# Side-chain substitutions in a minibinder against a phage helix-turn-helix protein

The surface this binder covers is mostly helical: a hydrophobic strip of leucine, isoleucine, methionine and tryptophan, bordered by charged and polar side chains. It belongs to a helix-turn-helix DNA binding domain protein from unclassified Caudoviricetes, and the sequence shown may be just one domain of that protein.

Target sequence: MQVSRREEALAKELYEHDMGIHQAEDMPWEQQIDRVTTMYRRLASTIVNSRWFKKELDSSFYRGKNSR

Starting 82-residue minibinder: SIEEEMDELLEFIVDVAYEMVKSGNEDVSAEEILEEARKELDEKQRKLLDKLIEEMEEDGIDILDFIRRLIRFIEFLIRKLQ

Structure prediction before any mutation:
Amino acid sequence: MQVSRREEALAKELYEHDMGIHQAEDMPWEQQIDRVTTMYRRLASTIVNSRWFKKELDSSFYRGKNSR
Amino acid sequence: SIEEEMDELLEFIVDVAYEMVKSGNEDVSAEEILEEARKELDEKQRKLLDKLIEEMEEDGIDILDFIRRLIRFIEFLIRKLQ
Repeated sequence: MQVSRREEALAKELYEHDMGIHQAEDMPWEQQIDRVTTMYRRLASTIVNSRWFKKELDSSFYRGKNSR
Repeated sequence: SIEEEMDELLEFIVDVAYEMVKSGNEDVSAEEILEEARKELDEKQRKLLDKLIEEMEEDGIDILDFIRRLIRFIEFLIRKLQ
């Protein structure tokens, strides 16, 4: 699954939140298989394109300028 | 298109999850969120949701697990807003 750079960054952040600090260091995002990364990428893309996210986080930090 | 409508249904589920998590004083379950979302959909949208769930399962994504992760992420993102 392909997503914007901002959606990819959010997907990684969500993965690391789920894993916790120590486990994310041992199982880095960049080494995860497609099944895992597809789950988080789909989550991130859906959140970024949702109505509440656009409304509440309409700032440059999370704004999906390149949303798909 | 059907794909755009399916994406909109997932986005709608996120919106339902947000409202329930934001207003809830107790644990909100993925099952409750899915049922609430289905209640607000018409018959055509429910059938499309069923198809979406089936397609996600073919991709290895369980809808309830997806929503459980949404709950955690919404709580996480809300905390960042505070």

At the start, binder helix 1 lies against the target's Thr46 and Asn49 through Trp52. Binder helix 4 runs across the target's Leu14, Leu43 and Ile47 and forms salt bridges to its Glu13 and Asp18, while helix 3 and the following loop reach the target's Met39 and Arg42.

Every structure and outcome here reflects a computational prediction, not a laboratory measurement. Each mutant is made from, and compared with, the current lead, meaning the best design so far.

## I61M

Judged against the starting design, I61M confers improved predicted binding. In the binder's loop, Ile61 touches only target Met39, whereas Met61 also reaches target Arg42. Methionine is longer and more flexible, which probably lets it lie along the hydrocarbon stem of the arginine. This mutant becomes the current lead.

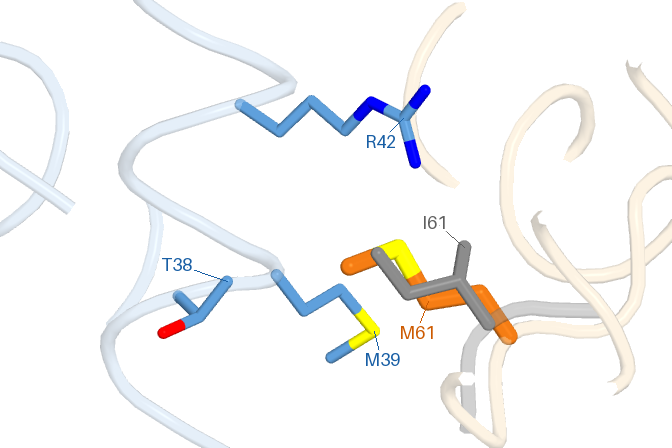
I61M near target Thr38, Met39 and Arg42, with the old side chain in gray, the new one in orange and target residues in blue. Here and below, any dashes link polar atoms that lie close in one sampled model; the text follows the consensus of the predictions, so the two can differ.

## Y18L

Introducing Y18L decreases the binder's predicted affinity. Either side chain on helix 1 meets target Trp52, but with leucine, binder Asp15 loses its hydrogen bond to the backbone of target Arg51, and binder Leu77 leaves the tryptophan. The tyrosine ring may position this part of the interface for its neighbors, and it stays.

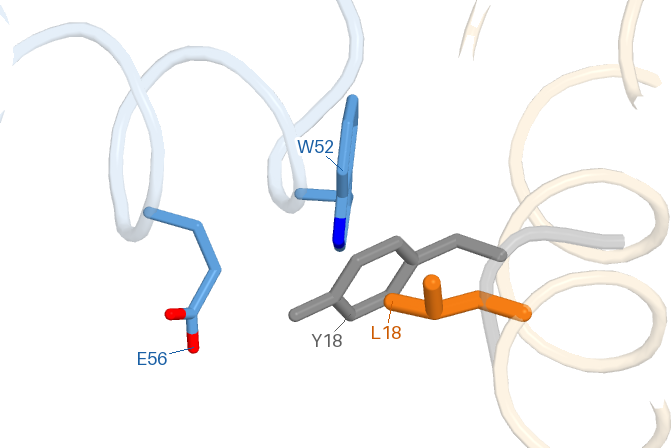
Y18L beside target Trp52 and Glu56.

## R69H

For this binder, R69H is predicted to be roughly binding-neutral. Histidine on helix 4 keeps the arginine's contacts with target Met39 and Leu43 but gives up a salt bridge to target Asp18 and a hydrogen bond to target Tyr40. Binder Leu70 also loses target Leu43. Polar bonds often barely repay the cost of shedding water, which could explain the tolerance. The current lead keeps Arg69.

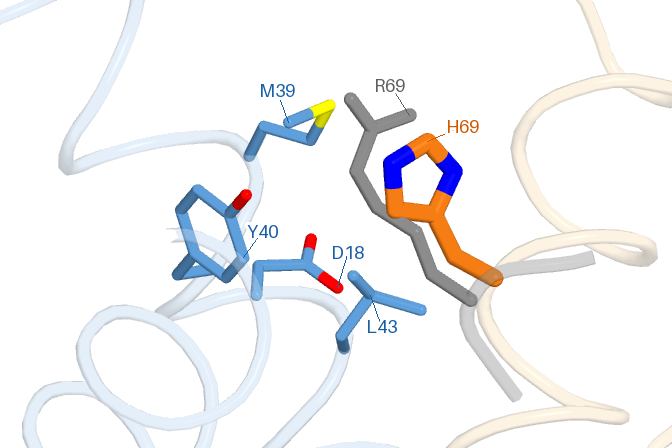
R69H with target Asp18, Met39, Tyr40 and Leu43.

## D59F

Compared with the current lead, D59F confers diminished binding in the model. In that lead, Asp59 on helix 3 only grazes target Arg35 and Arg42, and phenylalanine finds no lasting partner. Binder Met61 and Phe66 lose target Arg42, and binder Phe73 loses target Ile47. The acid may help keep the arginine where other side chains can reach it. Asp59 stays.

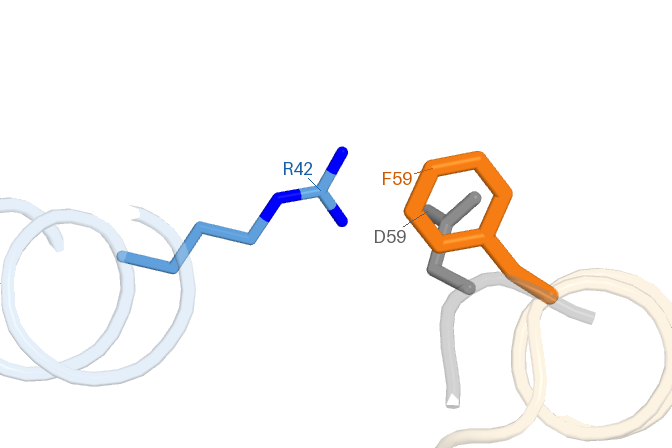
D59F near target Arg42.

## M56Y

Introducing M56Y lowers the computed affinity. Met56 on binder helix 3 rests against target Arg42, which tyrosine hardly reaches. A rigid ring probably follows the arginine less well than a flexible chain does. The substitution is dropped.

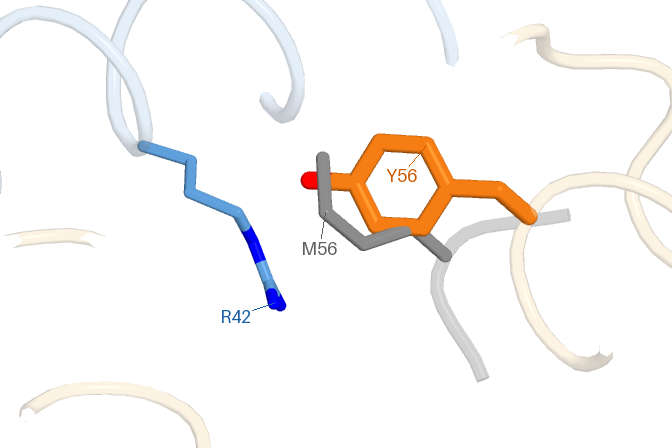
M56Y beside target Arg42.

## F76Y

F76Y is predicted to help binding. Phe76 on binder helix 4 lies against target Glu13 and His17. Tyrosine keeps both, adds target Leu14 and hydrogen-bonds to the glutamate. That gain seems to outweigh the loss of contact between binder Phe73 and target Ile47: a ring with a polar tip suits a place where hydrophobic surface meets charge. The current lead now carries I61M and F76Y.

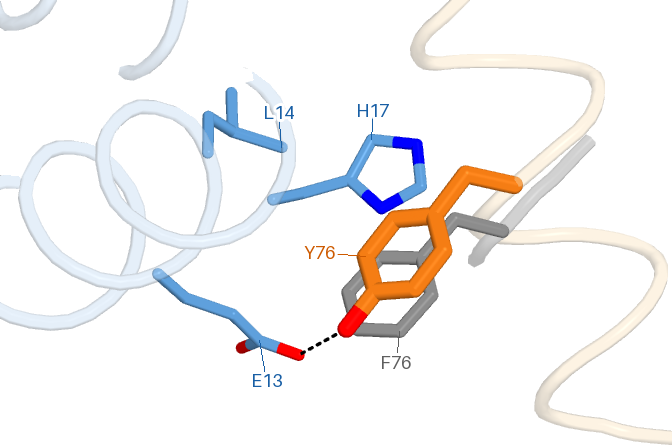
F76Y against target Glu13, Leu14 and His17.

## L10Y

Judged against the current lead, L10Y confers weaker predicted binding. Leu10 on binder helix 1 merely brushes target Arg42 and Thr46. Tyrosine engages both more fully, but binder Met61 loses that same arginine. The new contact may come at the expense of a more useful one, and the mutant is set aside.

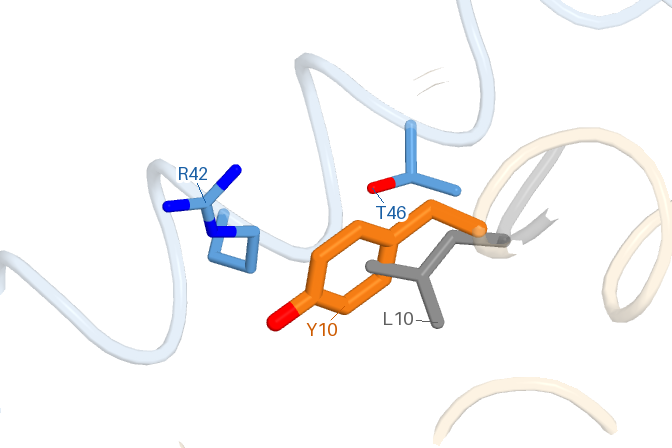
L10Y with target Arg42 and Thr46.

## L10I

Introducing L10I greatly decreases predicted affinity. Isoleucine settles against target Thr46 but lacks leucine's light contact with target Arg42. Binder Met61 also loses the arginine, and binder Glu11 loses target Asn49 and Ser50. Branching next to the backbone may shift how helix 1 sits, even with no change in size. The binder keeps Leu10.

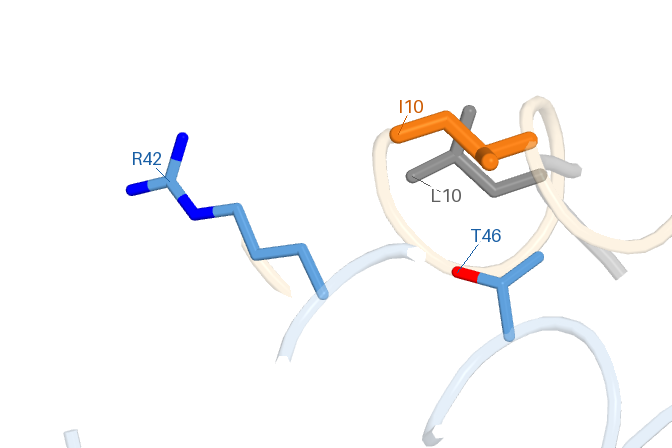
L10I with target Arg42 and Thr46.

## Y76K

For this binder, Y76K severely hinders predicted binding. The model cannot place the mutant reliably, so there are no new contacts to interpret. Lysine could in principle pair with target Glu13, but it probably cannot replace a ring lying against target Leu14 and His17. Binder Tyr76 is retained.

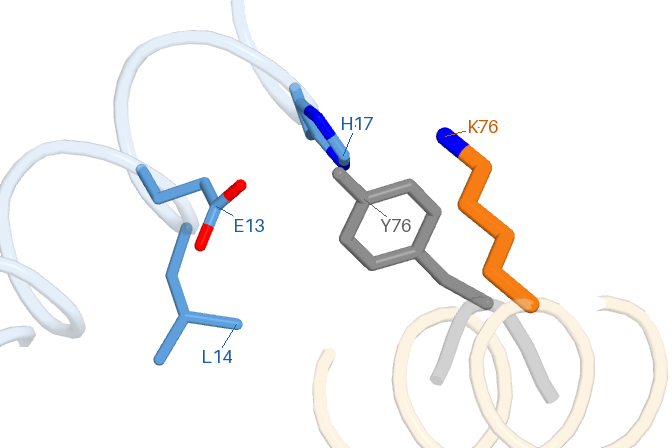
Y76K near target Glu13, Leu14 and His17.

## F66Q

Relative to the current lead, F66Q confers diminished computed binding. Phe66 on binder helix 4 covers target Arg42 and Leu43, while glutamine touches only target Met39. The losses spread: binder Met61, Leu70 and Ile74 part from target Arg42, Leu43 and Trp52, respectively. The ring appears to help seat the helix on the hydrophobic strip, and it is kept.

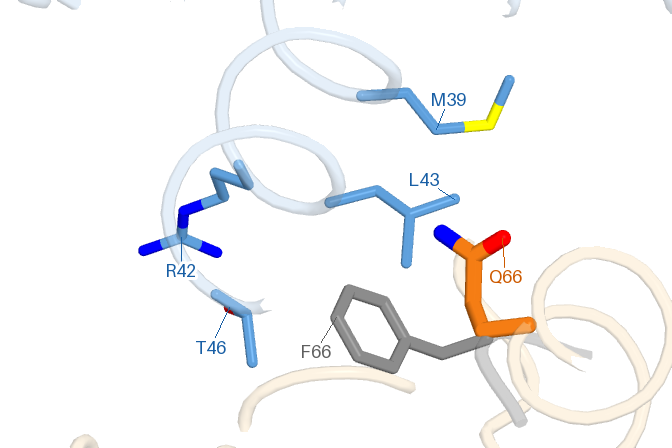
F66Q among target Met39, Arg42, Leu43 and Thr46.

## F73A

Introducing F73A increases predicted affinity. Phe73 on binder helix 4 touches target Leu14, His17, Asp18, Tyr40 and Leu43, and alanine keeps only the first. Binder Glu11 also loses target Ser50, and binder Arg69 loses target Leu43. These losses do not explain the gain, though the large ring may have been crowding the interface. F73A joins I61M and F76Y in the current lead.

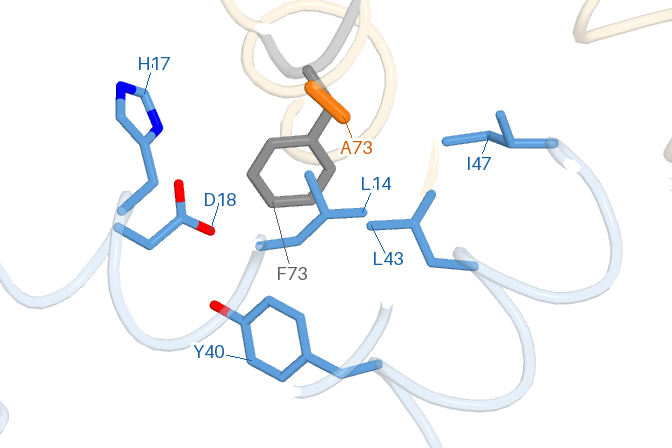
F73A facing target Leu14, His17, Asp18, Tyr40, Leu43 and Ile47.

## F66Y

F66Y is about binding-neutral in the model. Tyrosine preserves the ring's contacts with target Arg42 and Leu43, adds target Met39 and hydrogen-bonds to target Thr46, which binder Leu10 and Glu11 now touch too. Taken with F66Q, this suggests that the ring matters more here than a polar group. The current lead keeps Phe66.

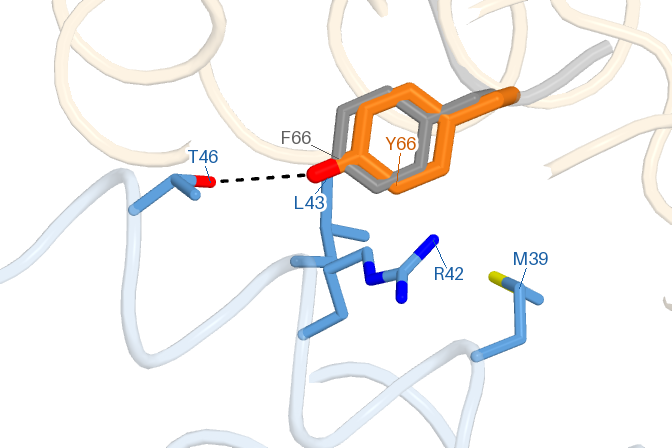
F66Y among target Met39, Arg42, Leu43 and Thr46.

## L81F

Judged against the current lead, L81F confers no clear change in predicted binding. At the end of binder helix 4, leucine touches target Glu56, whereas phenylalanine only skims target Ser60. This peripheral position probably contributes little, and Leu81 stays.

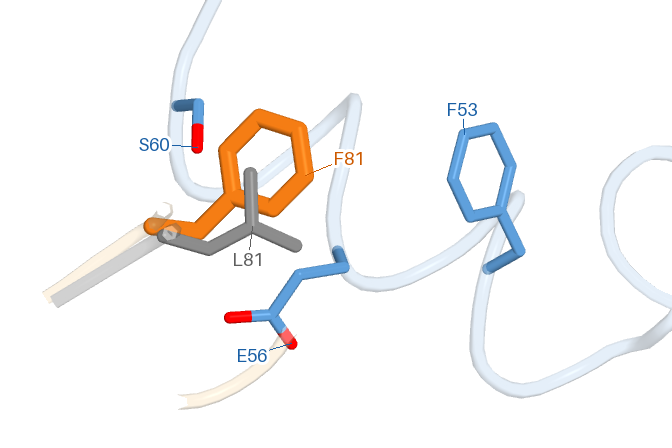
L81F near target Phe53, Glu56 and Ser60.

## E75K

Introducing E75K leaves the expected affinity essentially unchanged. Although the position is on binder helix 4, neither side chain engages the target consistently, which probably explains why a charge reversal is tolerated. It is not carried forward.

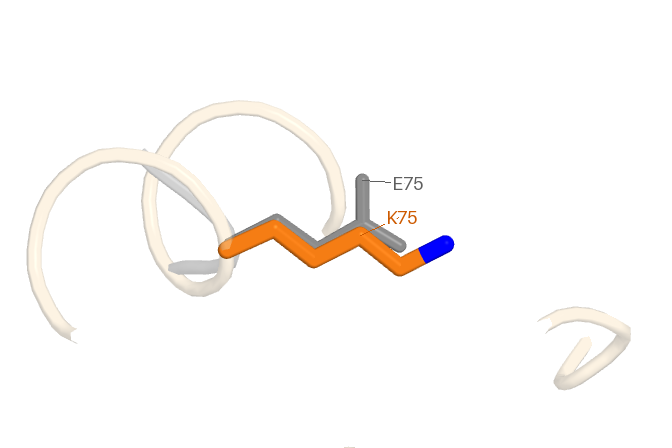
E75K, with no target residue close enough to draw.

## K39S

For this binder, K39S is predicted to make little difference to binding. On binder helix 2, neither lysine nor serine keeps contact with the target, so shortening the side chain presumably costs the interface nothing. The current lead keeps Lys39.

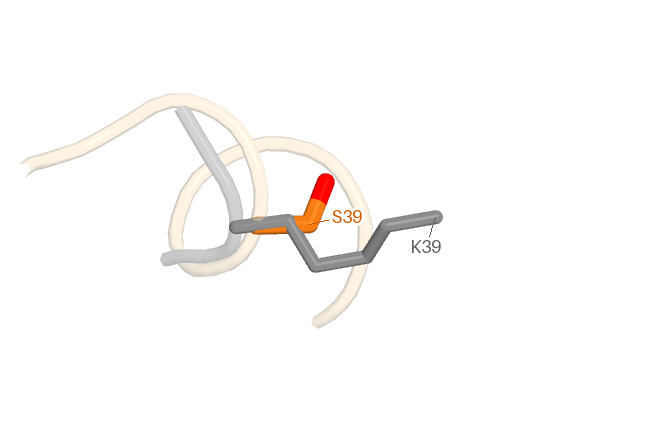
K39S, with no target residue near enough to show.

## Y18W

Compared with the current lead, Y18W confers diminished predicted binding. The larger ring keeps target Trp52 and adds target Phe53, but binder Ile74 and Leu77 lose target Trp52, and binder Leu81 loses target Glu56. Both leucine and tryptophan thus disturb neighboring contacts, suggesting that tyrosine fits this shared space best of the three. Binder Tyr18 stays.

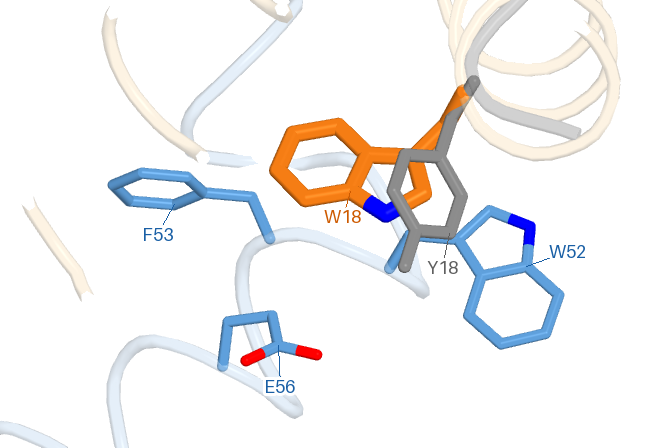
Y18W beside target Trp52, Phe53 and Glu56.

## I74N

Introducing I74N decreases the modelled affinity. Like isoleucine, asparagine on binder helix 4 touches target Trp52, while binder Leu77 gains target Leu14 and binder Ile78 gains the tryptophan. Contacts alone do not explain the decline, but burying an amide without hydrogen-bond partners is a plausible cost. The substitution is dropped.

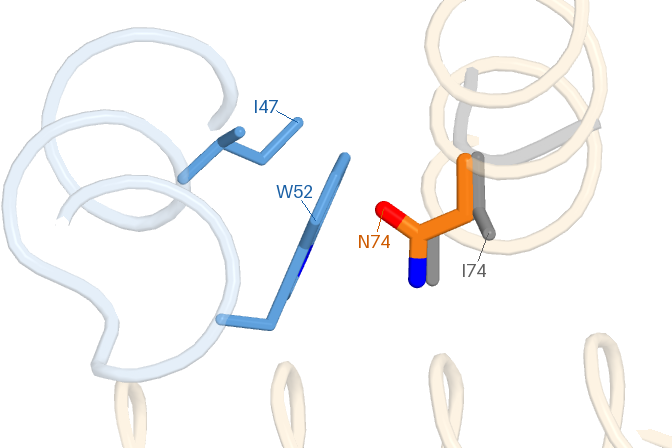
I74N with target Ile47 and Trp52.

## L77I

L77I is predicted to be roughly binding-neutral. Isoleucine on binder helix 4 retains leucine's contacts with target Ile47 and Trp52 and adds target Phe53, while binder Glu11 gains target Thr46. Either aliphatic shape seems adequate for this hydrophobic patch. The current lead keeps Leu77.

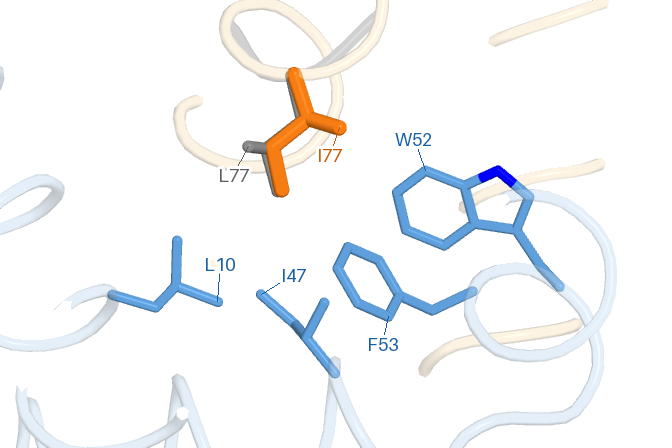
L77I among target Leu10, Ile47, Trp52 and Phe53.

## The design with I61M, F73A and F76Y

The best design overall carries these three substitutions. It is predicted to bind far better than the starting design, and its interface is modelled with confidence.

Final sequence: SIEEEMDELLEFIVDVAYEMVKSGNEDVSAEEILEEARKELDEKQRKLLDKLIEEMEEDGMDILDFIRRLIRAIEYLIRKLQ

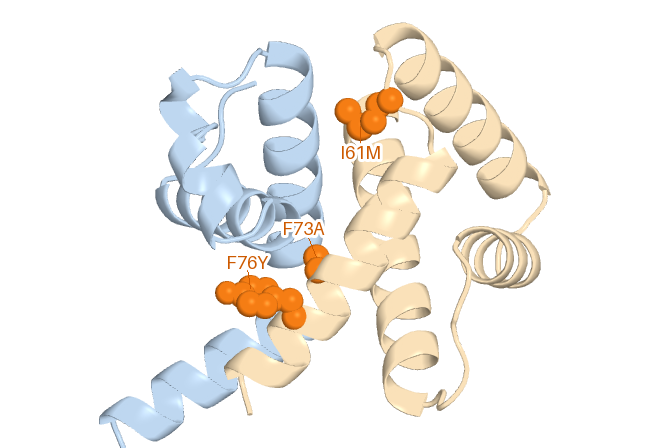
The whole final complex, with the target in pale blue, the binder in pale orange and the side chains changed by I61M, F73A and F76Y as orange spheres.

## What this target wants from a binder

The predictions favor a hydrophobic face on binder helix 4: an aromatic ring at 66 over target Arg42 and Leu43, and aliphatic side chains at 70, 74 and 77 along target Leu43, Ile47 and Trp52. They prefer alanine to phenylalanine at binder position 73, and tyrosine at 76, where it both covers target Leu14 and His17 and hydrogen-bonds to target Glu13.

Around target Arg42, they favor flexible methionines at binder positions 56 and 61, with Leu10 and Asp59 retained. Around target Trp52, they favor binder Tyr18, alongside the untested Val14 and the backbone-directed Asp15. Binder Arg69, Arg72 and Lys80 pair with the target's acidic edge, although Arg69 appears replaceable by histidine and the other two are untested. Binder positions 39, 75 and 81 tolerate the substitutions tried.

The predictions argue against lysine at binder position 76, amides at 66 or 74, isoleucine or tyrosine at 10, rings at 56 or 59, and leucine or tryptophan at 18. Across this surface, they favor side chains that fit with their neighbors over those that simply touch more of the target.